Engineer: A loop valine, ringed by aromatic side chains from our antibody Fv, stands out at this site on a PH domain-containing protein from Heterotrichida.

The target: MVESSGAENFEVIIKEGWVEKRSRFIKEWRRRWMVLTPRFLFTFKNQQGYKDSPTERLRLQECATVKSSEEELKKDFAFRIDTRDRTFYFAALDLPDKESWIGSIGRAMVRPTVMRSPSEEEALNG

The starting Fv: VH: EVQLQESGPSLVKPSQTLSLTCSVTGDSITDNFWSWIRKFPGNKLEYMGYILDERFIAYHPSLKSRISITRDTSKNQYYLQLNSVTTEDTATYYCARVLLQYWGQGTSVTVSS VL: DIVLTQSPATLSVTPGDSVSLSCRASQSVNVLLHWYQQKSHESPRLLIKYADILESGIPSRFSGSGSGTDFTLSINSVETEDFGMYFCQQNRGLTFTFGGGTKLEIK

A model of the two together, with the target as the first chain:
Amino acid sequence: MVESSGAENFEVIIKEGWVEKRSRFIKEWRRRWMVLTPRFLFTFKNQQGYKDSPTERLRLQECATVKSSEEELKKDFAFRIDTRDRTFYFAALDLPDKESWIGSIGRAMVRPTVMRSPSEEEALNG
Amino acid sequence: EVQLQESGPSLVKPSQTLSLTCSVTGDSITDNFWSWIRKFPGNKLEYMGYILDERFIAYHPSLKSRISITRDTSKNQYYLQLNSVTTEDTATYYCARVLLQYWGQGTSVTVSS
Amino acid sequence: DIVLTQSPATLSVTPGDSVSLSCRASQSVNVLLHWYQQKSHESPRLLIKYADILESGIPSRFSGSGSGTDFTLSINSVETEDFGMYFCQQNRGLTFTFGGGTKLEIK
């Protein structure tokens, strides 16, 4: 049996669910399974993609803001996440879901930074 | 190698507070989720709760009104406090790291007058 | 909370038999389901993580399968040291729960 070195960042799941995510270059809205953990925000092509490579892996320490972007994008329930390198755009299922995503991501972004041991970084960097 | 060790009283009277300490060696507690689990005499396990830090703690709903999990990073320890115990709280108590790859040896606690 | 129902409650077998233990979740836990063994007078031991990933140091006669709500732990050719309790546990929700356990005992 081949042992997996998959991502063990899924120890605790804060929020998960379907969103639309806008692609960077074509600017098309695509359905993604989004997973918020204490340290990372992930997106996947499908709901059971926890063992697969994510389509996005955002370190929350590198995120600067999360806020509504409905008027900017003319897209219902849209919100954005700003990082040093780019802005990511999402659309939630409805208004309560958007508010829940923004609130949960915002709280996770402002937690104090904690250092992992080297052995745990090896186990979790998948 | 990460090691966990429970310590505290083995006998507690009803209505008192059970206080247990988990001492962790071989790693810092600041970057991980740390758990308390108990096993009842009938071989049933209960996930009591876990802590990452002071702003991220989770408790089993049935215990929410009487449980507290805290930590002291300078001592590399975390703690369980269970208030208003009854004989139904008699169990072996374990500390463990989430995903329960590392467990303490367990400490037997009897609640009896 | 997510309730995990394990069956059977007790499974009596002869060493050398192959067995399967069931864990069913009250709602989907995706693949966030883990299996533990607890022998008499020992602490629990992680066997399988994320439904089907064998933990390092666990014999290859153990395997896991399933996703969503139905999960199976399989032991191919049970050995005498395998007798004891087996528990499933989920971490999909913020309230983690264990199943009620299956006792594997000698017939």

Analyst: That is target Val12, against Phe33, Tyr50 and Phe56 of the heavy chain (HC) and Phe96 of the light chain (LC), numbered sequentially along each chain. All structures and outcomes here are computed, and none is measured.

Engineer: What comes of HC D31T/F56W with LC F96I?

Analyst: Predicted binding is far weaker. The changes alter both phenylalanines' packing surfaces at target Val12 and replace HC Asp31, whose backbone hydrogen-bonds to target Arg39. No reliable pose emerges to show which matters.

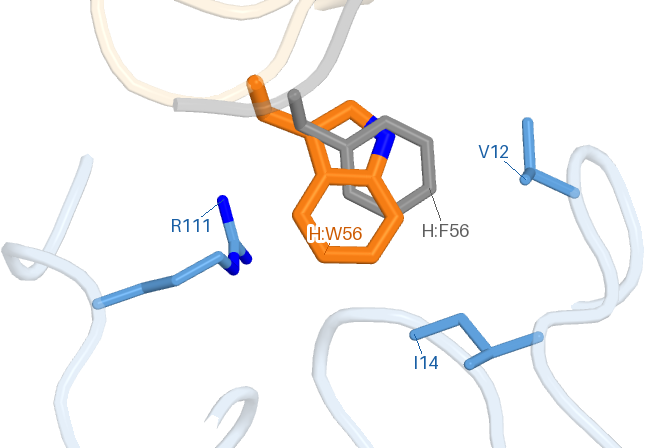
HC F56W is overlaid on the earlier pose, old side chain gray and new orange, with target Val12, Ile14 and Arg111 in blue. Throughout, dashed lines are the polar contacts of just the one model drawn; a bond that most other predictions lack is treated as absent in the text.

Engineer: And HC D27S with LC N30S/S56P?

Analyst: The calculation strongly disfavors it and cannot place the Fv confidently. Of the original residues, only LC Asn30 even grazes the target, at Gln47 and Tyr50, so contacts leave this unexplained.

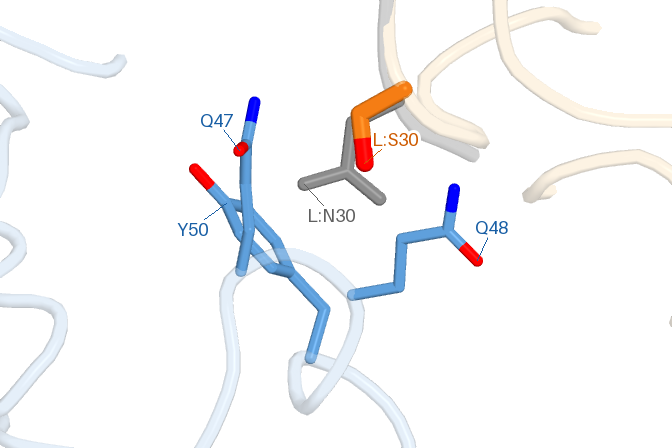
LC N30S is overlaid on the earlier pose near target Gln47, Gln48 and Tyr50.

Engineer: What about HC A58T with LC V31I/I53T?

Analyst: It is predicted to bind more tightly and becomes the template for further changes. LC Ile31 keeps valine's contact with target Tyr50 and adds Gln48, plausibly through its extra carbon. LC Thr53 now brushes target Lys51, HC position 58 stays out of contact, and HC Arg97 gains a salt bridge to target Glu11. No change can be credited alone.

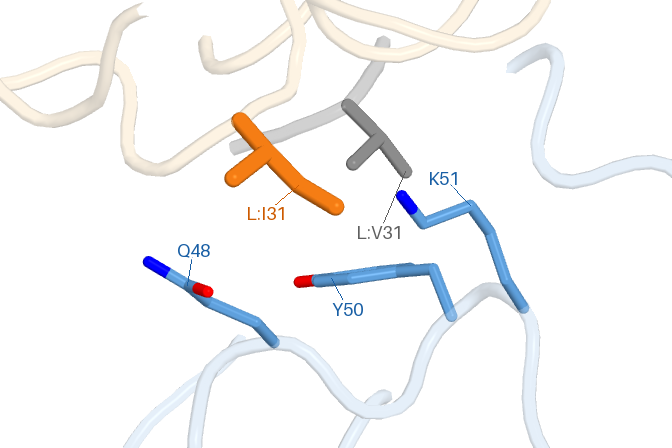
LC V31I appears with target Gln48, Tyr50 and Lys51.

Engineer: HC D31Y with LC T53I/R92Q?

Analyst: Predicted binding falls far below the template's, with no dependable pose. LC Arg92 lies against target Glu16 in a salt bridge that neutral glutamine cannot make, though the other changes may contribute.

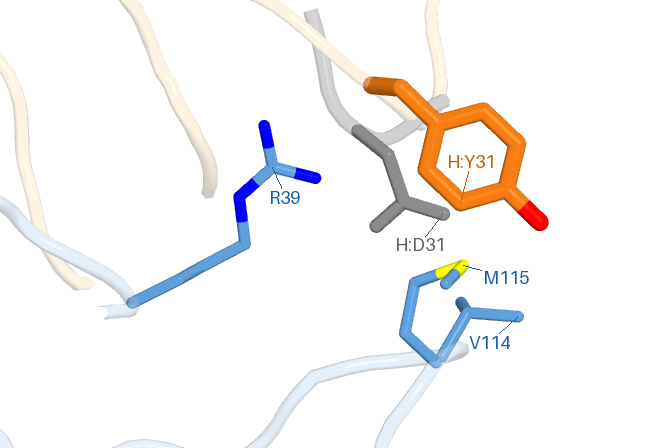
HC D31Y is overlaid on the earlier pose near target Arg39, Val114 and Met115.

Engineer: How does HC R97Y with LC L32N/Y50G fare?

Analyst: It is heavily disfavored by the calculation, and its placement is uncertain. It removes the charge facing target Glu11, the leucine against target Tyr50 and the ring against target Phe10, probably costing both attraction and packing.

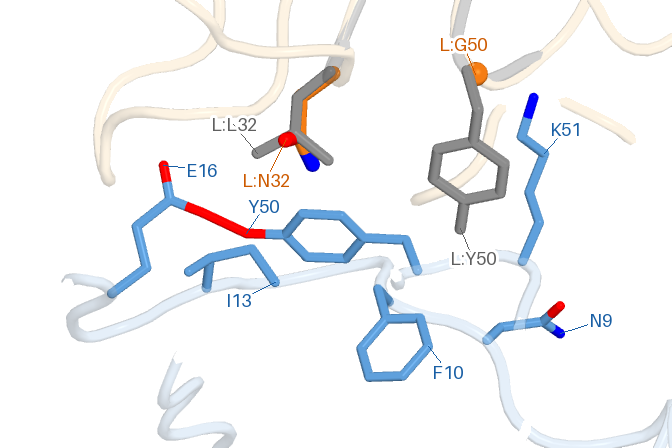
LC L32N/Y50G is overlaid on the earlier pose near target Phe10 and Tyr50.

Engineer: HC L52S with LC Y50W/R92L?

Analyst: This variant is predicted to bind far more weakly and has no settled pose. Leucine cannot pair with target Glu16, and tryptophan may fit poorly at target Phe10. The original HC Leu52 only skims target Pro38.

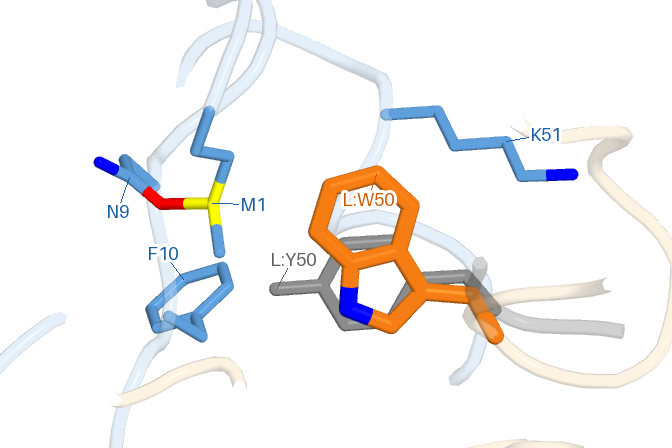
LC Y50W appears with target Asn9, Phe10 and Lys51.

Engineer: What happens with HC D53E/F56W and LC D52H?

Analyst: Predicted binding is weaker. In a shifted pose, HC Glu53 trades aspartate's faint touch on target Arg111 for a salt bridge to Arg39, and HC Trp56 adds target Met115 to Val12, Ile14 and Pro38. However, the salt bridges from LC Asp52 to target Lys51 and HC Arg97 to target Glu11 vanish, as does HC Arg55's packing against target Pro112. Those losses may outweigh the gains.

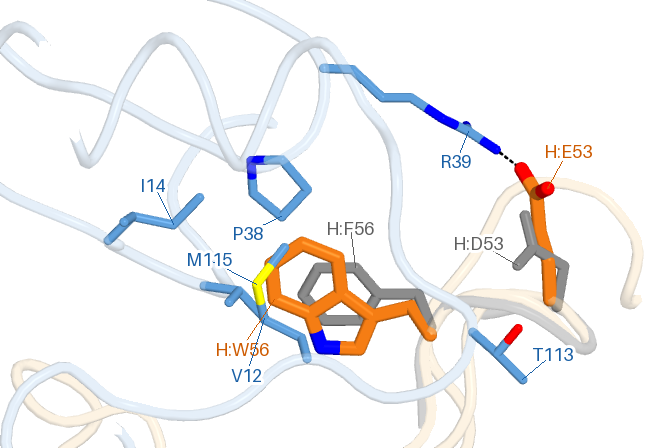
HC D53E/F56W appears near target Val12, Arg39 and Met115, with the old binder overlaid on the new pose.

Engineer: HC D31Y with LC N30D/N91S?

Analyst: The calculation disfavors it sharply, leaving the pose unresolved. In the template, LC Asn30 hydrogen-bonds to the target backbone at Gln47, and LC Asn91 at Phe10 and Glu11. Serine may be too short to reach.

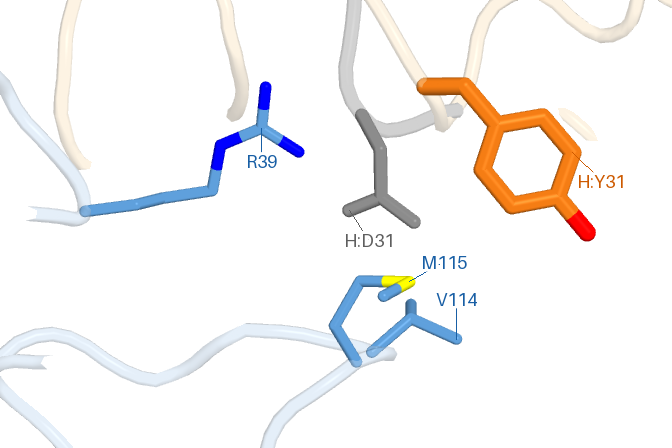
HC D31Y is set on the earlier pose beside target Arg39, Val114 and Met115.

Engineer: And LC Y50N/L94Q/F96R?

Analyst: Much weaker binding is predicted, without a trustworthy pose. Polar groups replace rings against target Phe10 and Val12, and a leucine lightly touching target Val12 through Ile14. That nonpolar stretch probably offers little compensation for burying a charge.

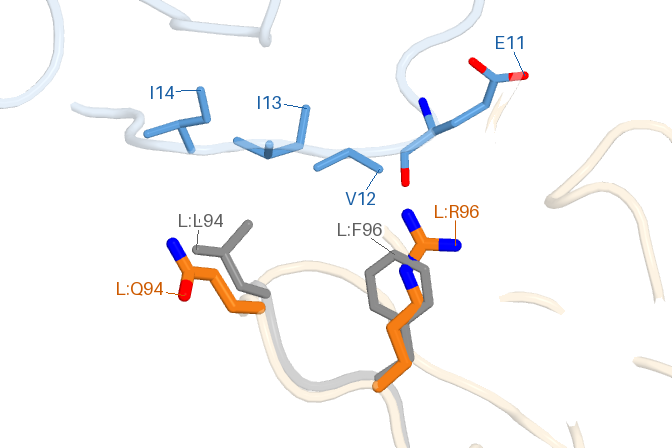
LC L94Q/F96R is overlaid on the earlier pose near target Glu11 through Ile14.

Engineer: HC F33M with LC I31A/F96I?

Analyst: It is strongly disfavored by the calculation, with no clear placement. Rings leave target Val12, while alanine likely falls short of target Gln48 and Tyr50. Staying hydrophobic is apparently not enough.

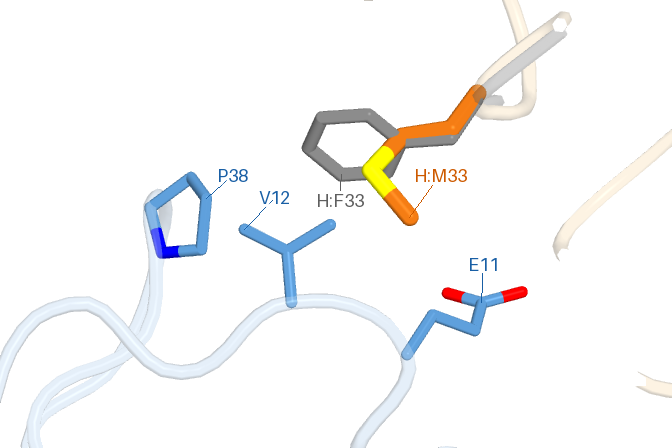
HC F33M is overlaid on the earlier pose near target Glu11, Val12 and Pro38.

Engineer: What about HC D31Q/R97K with LC N91Y?

Analyst: Predicted binding is far weaker and the pose uncertain. Lysine preserves the charge facing target Glu11, but bulky tyrosine may disrupt the bonds LC Asn91 makes to the target backbone.

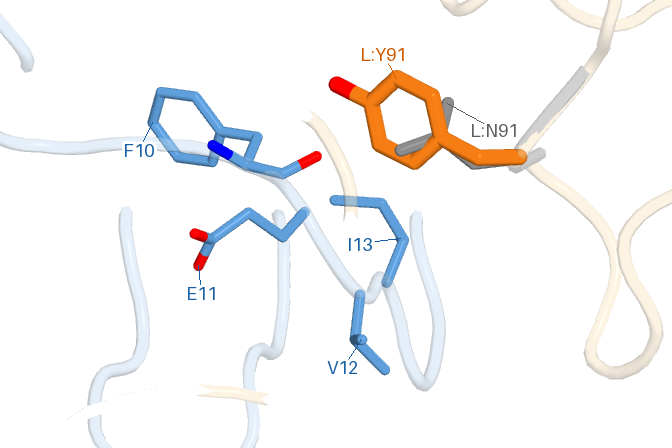
LC N91Y is overlaid on the earlier pose near target Phe10 through Ile13.

Engineer: HC R97A with LC Y50W/D52I?

Analyst: It is predicted to bind much more weakly. The salt bridges to target Glu11 and Lys51 disappear, and LC Trp50 meets target Ala7 and Glu8 instead of Phe10. The shifted pose also separates HC Phe56 from target Val12 and Pro38, and LC Ile31 from target Gln48, suggesting widespread disruption.

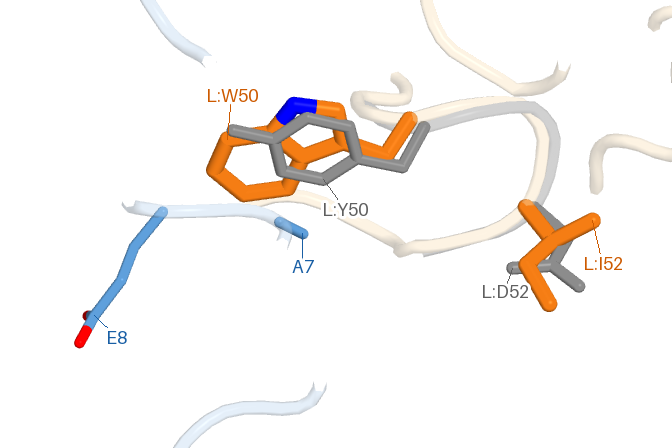
LC Y50W/D52I appears with target Ala7 and Glu8, the old binder overlaid on the new pose.

Engineer: How about HC L52E/L99F with LC I31K?

Analyst: The calculation heavily disfavors it and yields no firm pose. Charges replace nonpolar side chains near target Pro38 and Tyr50, and a ring replaces the leucine against target Glu11. Charge burial or crowding could be responsible.

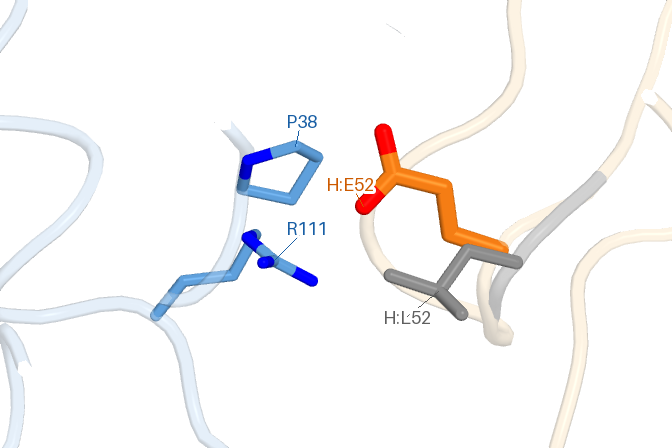
HC L52E is overlaid on the earlier pose near target Pro38 and Arg111.

Engineer: HC F33Y/F56G with LC L32I?

Analyst: Predicted binding is much weaker. HC Tyr33 adds hydrogen bonds to target Glu11 and the Val12 backbone, and LC Ile32 adds target Ile13. But glycine gives up HC Phe56's packing against target Val12, Ile14 and Pro38, and the pose moves, losing LC Asn91's backbone bonds and HC Arg97's salt bridge. The new contacts seem insufficient to compensate.

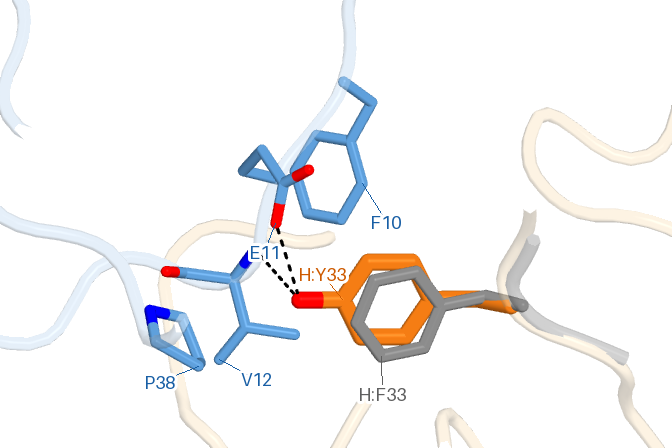
HC F33Y appears near target Glu11, Val12 and Pro38, with the old binder overlaid on the new pose.

Engineer: And HC N32Y/F33V/L100S?

Analyst: The calculation favors it, making it the template. HC Val33 keeps target Val12 but releases Pro38, where HC Leu52 now packs. HC Tyr32 newly grazes target Ser5 and Gly6, HC position 100 still makes no lasting contact, and HC Arg97's salt bridge is lost. Repacking may explain the gain, but no change is isolated.

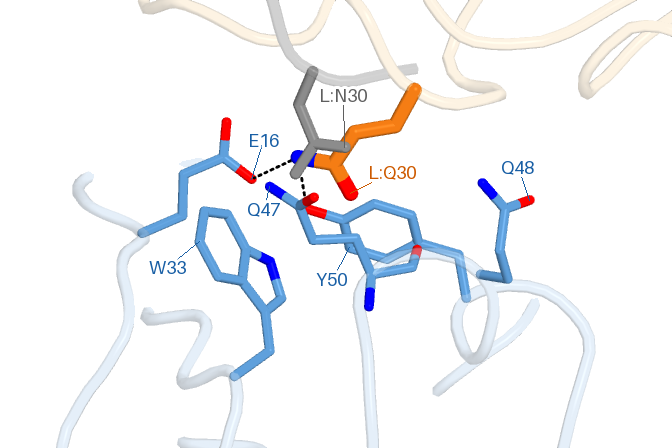

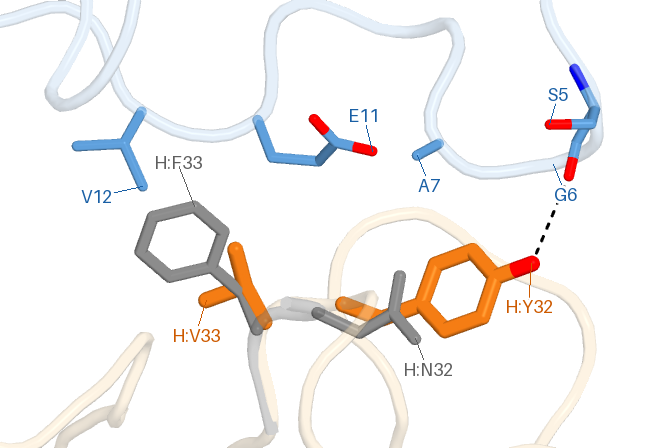

HC N32Y/F33V appears near target Ser5, Gly6 and Val12, with the old binder overlaid on the new pose.

Engineer: Before that variant, the previous template also receives HC D31F with LC N30Q/F96W. How does that compare?

Analyst: It is predicted to bind far more weakly than that template, with no reliable pose, and is not carried forward. Larger side chains may crowd the contacts at target Arg39, Gln47 and Val12.

Engineer: Which design is best overall?

Analyst: The one carrying HC N32Y/F33V/A58T/L100S and LC V31I/I53T, with predicted binding far stronger than at the start: VH: EVQLQESGPSLVKPSQTLSLTCSVTGDSITDYVWSWIRKFPGNKLEYMGYILDERFITYHPSLKSRISITRDTSKNQYYLQLNSVTTEDTATYYCARVLSQYWGQGTSVTVSS VL: DIVLTQSPATLSVTPGDSVSLSCRASQSVNILLHWYQQKSHESPRLLIKYADTLESGIPSRFSGSGSGTDFTLSINSVETEDFGMYFCQQNRGLTFTFGGGTKLEIK

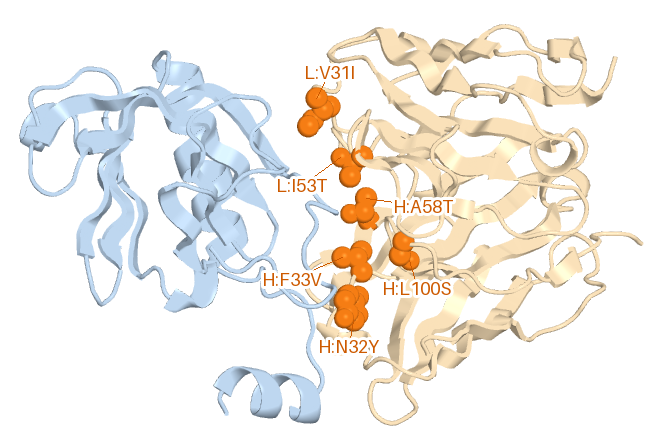
The final complex shows the target in pale blue and the binder in pale orange, with changed side chains as orange spheres.

Engineer: What does this target want from a binder?

Analyst: The predictions favor nonpolar packing bordered by polar contacts. HC Val33 and Tyr50 cover target Val12, HC Leu52 and Phe56 meet target Pro38, and LC Ile31 and Leu32 rest against target Tyr50. The compact amides of LC Asn30 and Asn91 bond to the target backbone. HC Asp53, LC Asp52 and LC Arg92 pair with target Arg39, Lys51 and Glu16, respectively.

A ring at HC position 33 and the salt bridge to target Glu11 appear dispensable. The predictions disfavor variants that put charges on the nonpolar contacts, remove the LC salt bridges, or replace HC Asp31 or LC Tyr50, Asn91 or Phe96, although each of these lessons rests on combined changes.